# Reading a Minibinder Against an Archaeal Thymidylate Kinase, One Change at a Time

The target is a probable thymidylate kinase from Archaea, a member of the enzyme family that adds a phosphate to dTMP. The binder is an 80-residue minibinder built around three helices. Every structure and every outcome described here was computed; nothing was measured in a laboratory.

Target sequence: MRGRFIVLEGVDGTGKTTLAKRLADLVGDAVVTSEPTSGRIGSALRSGELGDIPPAAEALLFAADRAIHTAEIEKVLESGRWVVCDRYMGSTVAYQSASMGEDADIEWLIGMQKNAVIEPDATFLLDMDPEESLRRVDSRGEDKSRFEKLDFLRDVREGYLRLAERFGYCVIDASKDRDAVFADVLEALREKGLYASE

Starting binder sequence: MLVSDIMTDEELEEMSRILIEEPGFTEREASRLMGALIIKFESFDTEGMSREALRRFFRELFDEGKDNLKAFLEQARRRQ

Predicted starting complex, target first:
């Protein structure tokens, strides 16, 4: 029996990593992974060696890393194991459209990934006020860099919420305590027929 | 590494001013670019880099981001 493919989306500080580990532990027969990967393309993106590059080139590189990763994910799923993936297609759309602003071509950002992705069995958006999520990552007071980050993260959140409406992501209130967040995710999986409680 | 560990508020404010004055970005466009660059910089693996190297790296990202956004906006406007 093919394993389930679960994607977690959201800005940093929403608890994606912890949730991914808890889901994998509950399932037992699961792999946790994340993007950008540690492959050659993903490593170049994470190392900073590319600097800042034109937005289309950056989006295409994320998609290329994703295409390689998707092939690996498919093999794991075919073996009967679940995959819980921290960031996937939605991350590129939300972050790149936020940086491009009103001139973003959302349909292109989605469409250029058509052959780089498979459809997850479920995508969970861990949603939180960016002021709160940023405080969890950077607890410093009011400085210029914090204000600039908040402005950008608000745009990222708006992009994620639009994607959730379009693609049927399950929006989870990540401001709740960890156990409540996990319980909400399990309930959503049950409602989708993806997980049966004992 | 946080940008606030290597750049002062005054230096970041000057960078924002440069974006508005030289390439002519709106305040919204300048703010959006700065936020994106800061988050990108803070996502990079910079272990082992000196403070001087990190400051130079961020300045290079700023210069590249300014040029890339300018080119993107010019191209987008021509298509409309």

In the starting model, the binder's N-terminal loop and helix 1 lay along target residues D138 to S145. L2 and D5 met R140, D5 through a salt bridge, while L12 and E13 rested on K144. Helix 2 covered a target helix running from S145 to D155. There I38 and I39 formed a greasy strip over K149, F152 and L153, E42 paired with K149, and S31 hydrogen-bonded to E148 and D151. R32 and K40 reached acidic residues on either side. Helix 3 followed the target loop from G48 to P54, with L61, E64 and N68 around D52, and then ran on to F72 and A76 beside D103.

Each step below was tried on the incumbent, the best-scoring design at that moment.

## 1. S4D, D5S, G35A and E64A

This step combined S4->D, D5->S, G35->A and E64->A, and it scored far below the incumbent, which stayed in place. In the incumbent, S4 hydrogen-bonded to the target's R140 and D5 formed a salt bridge with it. E64's side chain held the backbone of D52, and G35 sat at the edge of the E148 to F152 surface. The model gave no dependable placement for the variant, so its new contacts can't be read. Shortening E64 to alanine removed a side chain able to hydrogen-bond, which may have contributed, but four changes came together and none can be singled out.

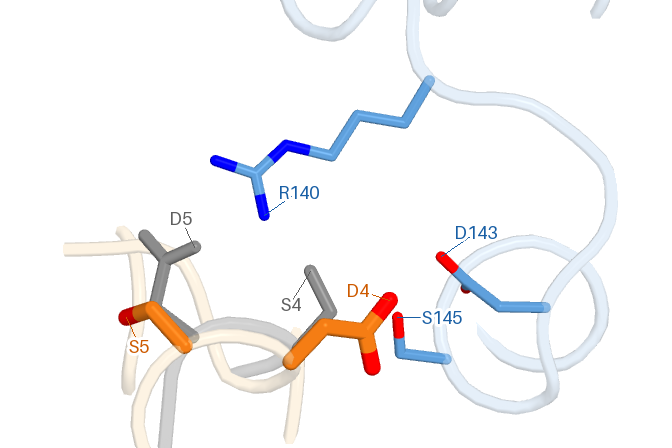
S4->D and D5->S near target residues R140, D143 and S145, with the variant laid onto the earlier design's pose; old side chains are gray, new ones orange and target residues blue. Dashes in these pictures mark polar contacts in a single prediction; only those that persist from model to model count as bonds in the text.

## 2. L12I, G35R, F44A and F57Y

Here L12->I, G35->R, F44->A and F57->Y were made together, and computed binding went down by a large margin. The incumbent was kept. L12 had rested on K144 and S145, F44 on S47 and G48, and F57 on G48. The binder settled into a different pose in which none of these three positions kept a steady target contact. R35 did gain a salt bridge with D151, a sensible pairing of opposite charges. One new charge pair probably could not make up for the lost nonpolar contacts, though the shifted pose blurs any residue-by-residue account.

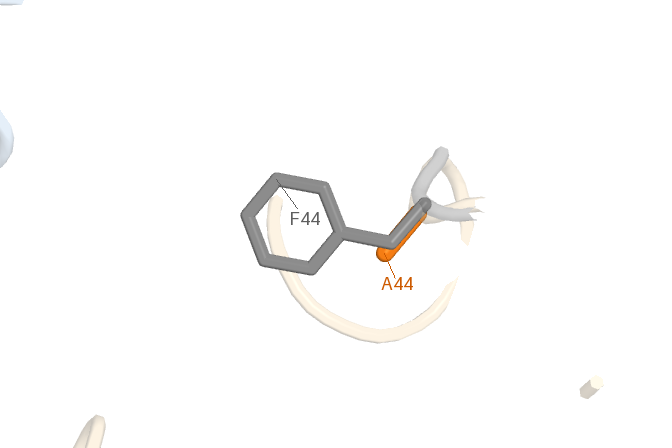
F44->A, with the old binder laid onto the new pose; no target residue is close enough to be drawn.

## 3. Q80R

A single change, Q80->R, came out ahead in the prediction and became the new incumbent. Position 80 is the binder's last residue, in the loop after helix 3. Q80 had hydrogen-bonded to the target's D103; R80 formed a salt bridge with the same residue. The likely reason is charge: arginine is positive and aspartate negative, whereas glutamine is neutral.

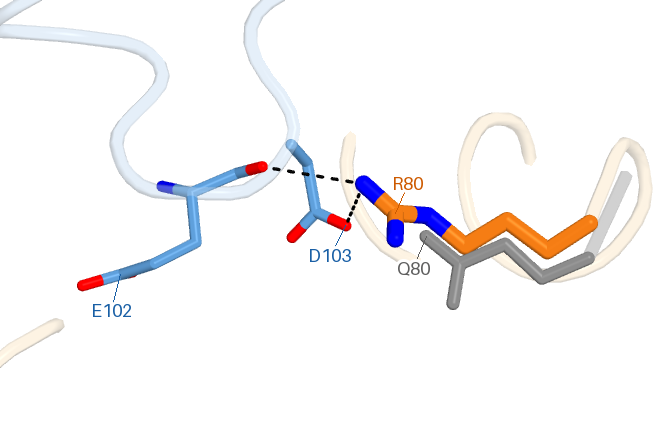
Q80->R beside target residues E102 and D103.

## 4. L61I

With L61->I alone, the score was about level with the incumbent's, and the change was not carried forward. L61, on helix 3, had sat against G51 and D52; I61 kept G51 but not D52. Elsewhere, D45 gained contact with R46 while D9 lost its packing on D143. Leucine and isoleucine are equally greasy and the same size, which probably explains why so little moved.

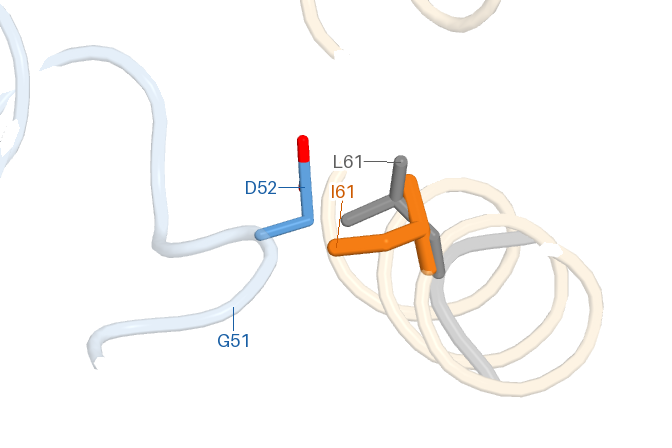
L61->I beside target residues G51 and D52.

## 5. R28K, D45S, E64R and N68V

The combination of R28->K, D45->S, E64->R and N68->V proved far inferior by the score, so the incumbent stood. R28 had a salt bridge with D155 that K28 did not reproduce, and R32 lost its own bridge to D155 as well. S45 kept the hydrogen bond to R46, as expected of a bond running backbone to backbone. On helix 3, E64 and N68 had both hydrogen-bonded to D52's backbone, and N68 to its side chain too. R64 hardly reached D52, and V68 offered only packing. Valine's side chain cannot hydrogen-bond, a plausible part of the loss, though the four changes can't be separated.

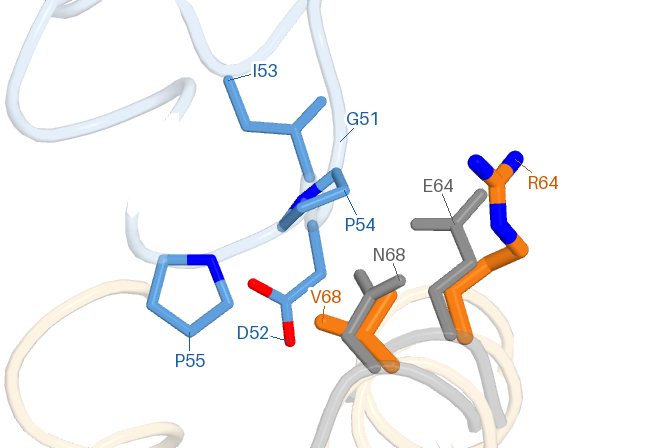
N68->V and E64->R near target residues G51, D52, I53, P54 and P55.

## 6. K40H

K40->H, made alone, scored below the incumbent and was dropped. K40, on helix 2, had bridged two acidic target residues, D52 and E58. H40 kept only a hydrogen bond to E58, and F72 lost its contact with P55. Histidine is mostly uncharged at neutral pH, so it probably answered this acidic pair less well than lysine did.

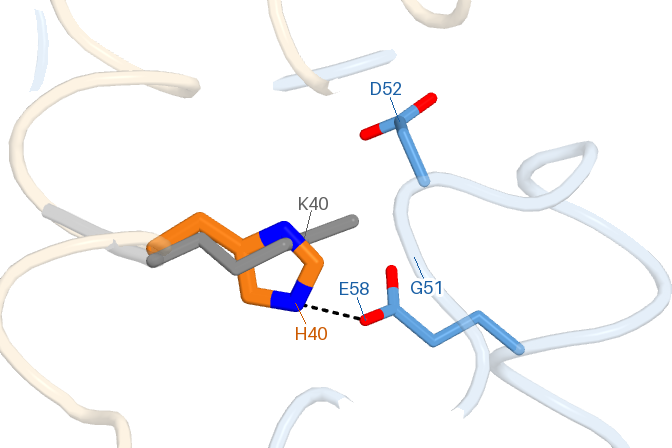
K40->H beside target residues G51, D52 and E58.

## 7. L2G, E42L, N68D and R77K

L2->G, E42->L, N68->D and R77->K went in together, and the variant finished far behind in the prediction; the incumbent remained. G2 lost L2's contact with D138 and R140, and L42 lost E42's salt bridge with K149. D68 gave up N68's hydrogen bonds and left a negative charge close to the target's own D52. K77 lost a marginal contact with D103, and D9 came away from D143 and K144. Repulsion between D68 and D52 is one likely cost among several that can't be untangled.

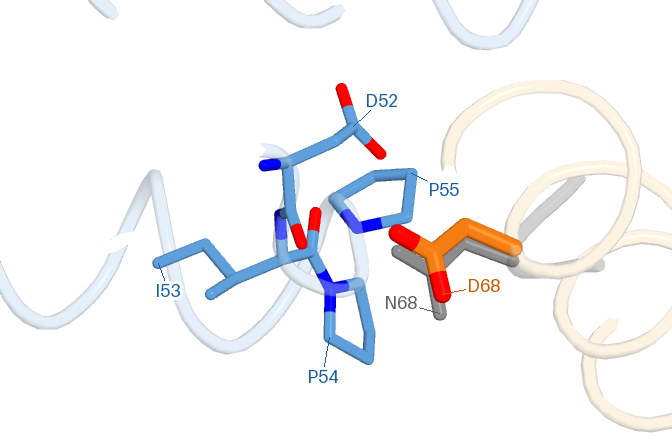
N68->D near target residues D52, I53, P54 and P55.

## 8. L2H, L37H, E64R and R77N

This step joined L2->H, L37->H, E64->R and R77->N, and computed binding dropped sharply, leaving the incumbent in place. H2 held on at its site, with a hydrogen bond to D138 and packing on R140, and S4 gained a hydrogen bond to R140. On helix 3, R64 lost E64's hydrogen bond to the backbone of D52, while positions 37 and 77 gave up contacts that were slight to begin with. L12 also lost S145. The loss at E64 may matter most, since the N-terminal contacts largely survived, but the mixture proves nothing about any one change.

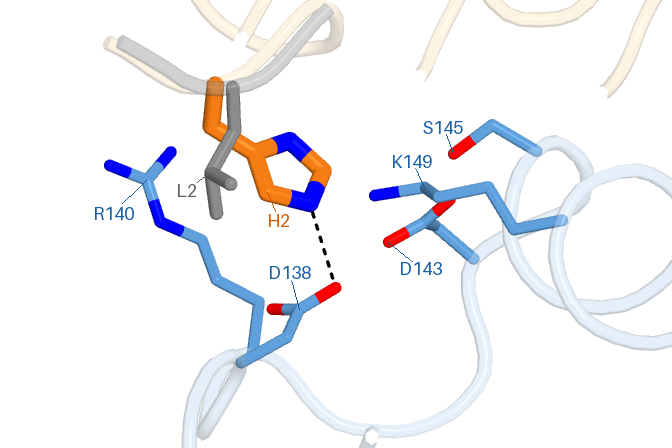
L2->H near target residues D138, R140, D143, S145 and K149.

## 9. L2Q

L2->Q on its own scored roughly even with the incumbent, which was retained. L2 had packed on D138 and R140; Q2 swapped that for a hydrogen bond to D138, and D9 drew away from D143. A polar side chain probably suits this charged patch about as well as a greasy one.

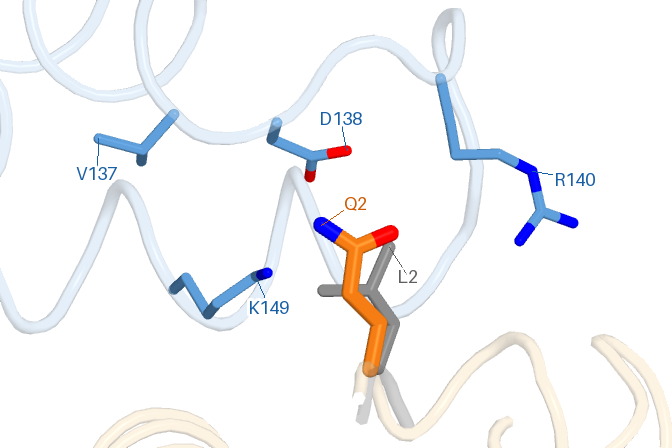
L2->Q near target residues V137, D138, R140 and K149.

## 10. L2K, S16R, I39N and F44G

L2->K, S16->R, I39->N and F44->G together came out far behind in the prediction, and the incumbent held. I39 had lain across K149, F152 and L153, F44 against S47 and G48, and L2 on D138 and R140, while S16 only grazed K144 and E148. No trustworthy pose emerged for the variant. Putting polar asparagine where isoleucine had met F152 and L153 likely hurt, but its share is unknown.

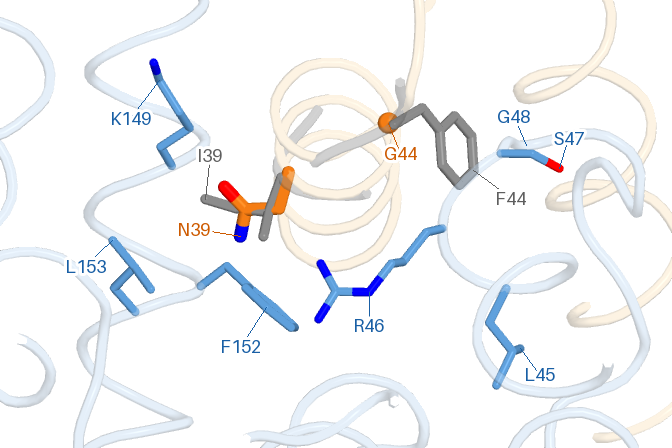
F44->G and I39->N near target residues L45, R46, S47, G48, K149, F152 and L153, with the variant laid onto the earlier design's pose.

## 11. S31T

The lone change S31->T was far inferior by the score, and the incumbent stayed. S31, on helix 2, had hydrogen-bonded to E148 and D151. Threonine keeps the hydroxyl and adds one methyl group, so crowding is a possible cause. The model placed the variant without confidence, however, and the contacts cannot confirm it.

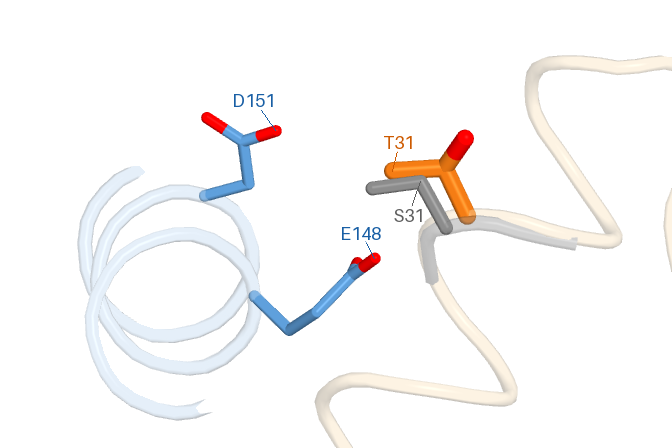
S31->T beside target residues E148 and D151, with the variant laid onto the earlier design's pose.

## 12. R28K, F41M, F57M and L69Y

R28->K, F41->M, F57->M and L69->Y were combined, and the result scored above the incumbent and replaced it. The contacts do not explain why. K28 only skimmed D155, where R28 had formed a salt bridge, and R32 lost its own bridge to D155 while keeping the one to E102. S31 no longer hydrogen-bonded to D151. M57 gave up F57's packing on G48, Y69 made only marginal contact with S99 and M100, and position 41 met no target residue steadily before or after. The benefit may lie within the binder itself, but that is a guess, and it belongs to the four changes jointly.

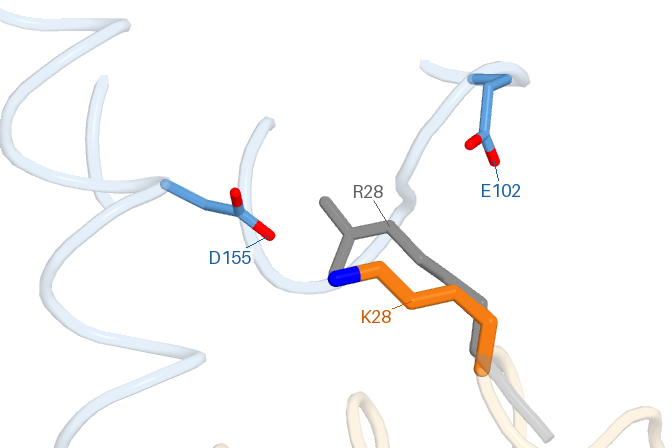
R28->K beside target residues E102 and D155.

## 13. L12Q, A36L, K40H and A76R

L12->Q, A36->L, K40->H and A76->R were made at once, and computed binding went down heavily; the incumbent was kept. L12 had rested on K144 and S145, A36 on F152 and A76 on D103, while K40 bridged D52 and E58. The variant had no reliable pose. K40->H alone had cost less in step 6, so the other changes, or the combination, probably added to the damage.

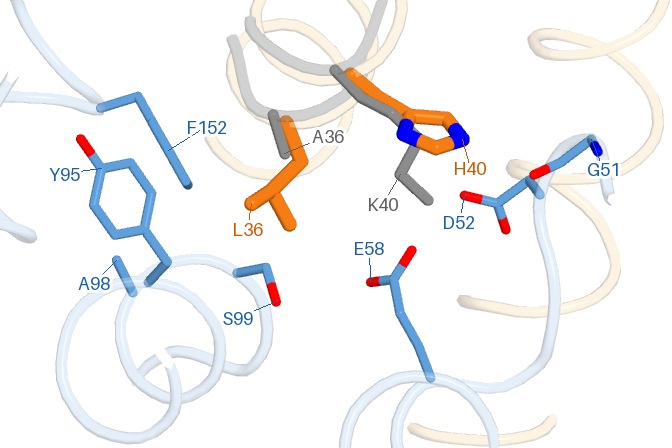
K40->H and A36->L near target residues G51, D52, E58, Y95, A98, S99 and F152, with the variant laid onto the earlier design's pose.

## 14. R32F, F44L, G65A and R80Y

With R32->F, F44->L, G65->A and R80->Y in place, the design scored far below the incumbent, which remained. R32 had bridged E102 and R80 had bridged D103, while F44 packed on S47 and G48 and G65 lightly touched D52. Again no pose could be trusted. Two positive charges facing acidic residues were replaced by uncharged aromatics, a probable part of the loss.

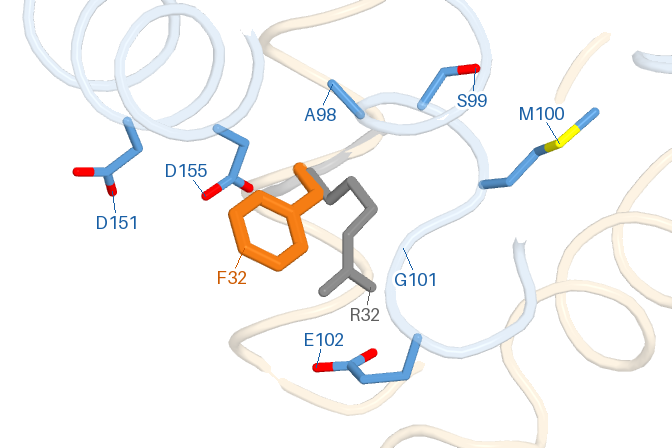
R32->F near target residues A98, S99, M100, G101, E102, D151 and D155, with the variant laid onto the earlier design's pose.

## 15. E42Y, F44G, L61F and F72Y

E42->Y, F44->G, L61->F and F72->Y together were far inferior by the score, and the incumbent stood. E42 had paired with K149, F44 had covered S47 and G48, L61 had sat on G51 and D52, and F72 had met P55, M100 and D103. The variant's placement was too uncertain to interpret. Tyrosine lacks the negative charge E42 offered K149, which may account for some of the drop.

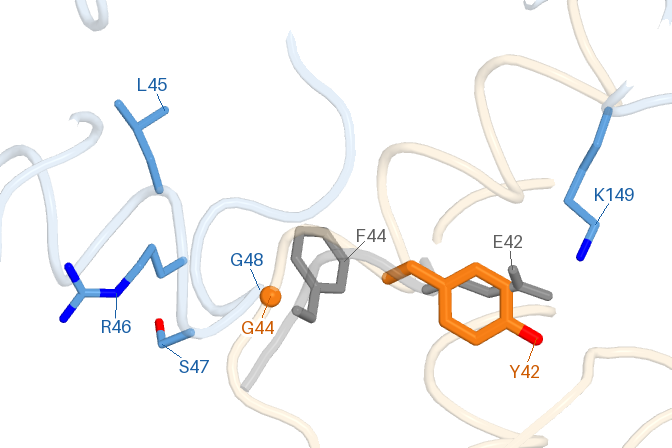
E42->Y and F44->G near target residues L45, R46, S47, G48 and K149, with the variant laid onto the earlier design's pose.

## What this target wants from a binder

The best design overall was the one from step 12, carrying Q80->R, R28->K, F41->M, F57->M and L69->Y. By the predictions it was far superior to the starting design.

Final binder sequence: MLVSDIMTDEELEEMSRILIEEPGFTEKEASRLMGALIIKMESFDTEGMSREALRRMFRELFDEGKDNYKAFLEQARRRR

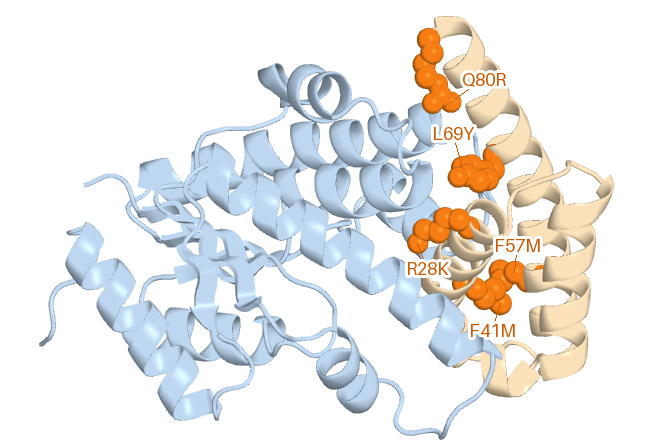
The whole final complex, with the target in pale blue, the binder in pale orange and the side chains that differ from the start shown as orange spheres.

The clearest lessons come from changes made alone. The predictions favor positive side chains facing the target's acidic residues: arginine at position 80 for D103, and lysine rather than histidine at position 40 for D52 and E58. They favor keeping serine at position 31, where even threonine fared badly. Positions 2 and 61 looked more forgiving, since L2->Q and L61->I each changed little.

Other lessons are less certain because the changes came in groups. Around D52, the predictions favor keeping E64 and N68, which hydrogen-bond to its backbone; every group that altered either one did far worse. The same held for F44, over S47 and G48, whether it became alanine, glycine or leucine. Keeping I39 on F152 and L153, E42 opposite K149 and R32 opposite E102 also looks prudent. A negative charge at position 68, next to D52, is best avoided.

Not every contact deserved protection. The salt bridge from R28 to D155 was lost in the best design, although R28->K had also appeared in a group that failed badly. A contact list is a guide to what a residue does, not a tally of what it is worth. Whether any of these designs truly binds is unknown.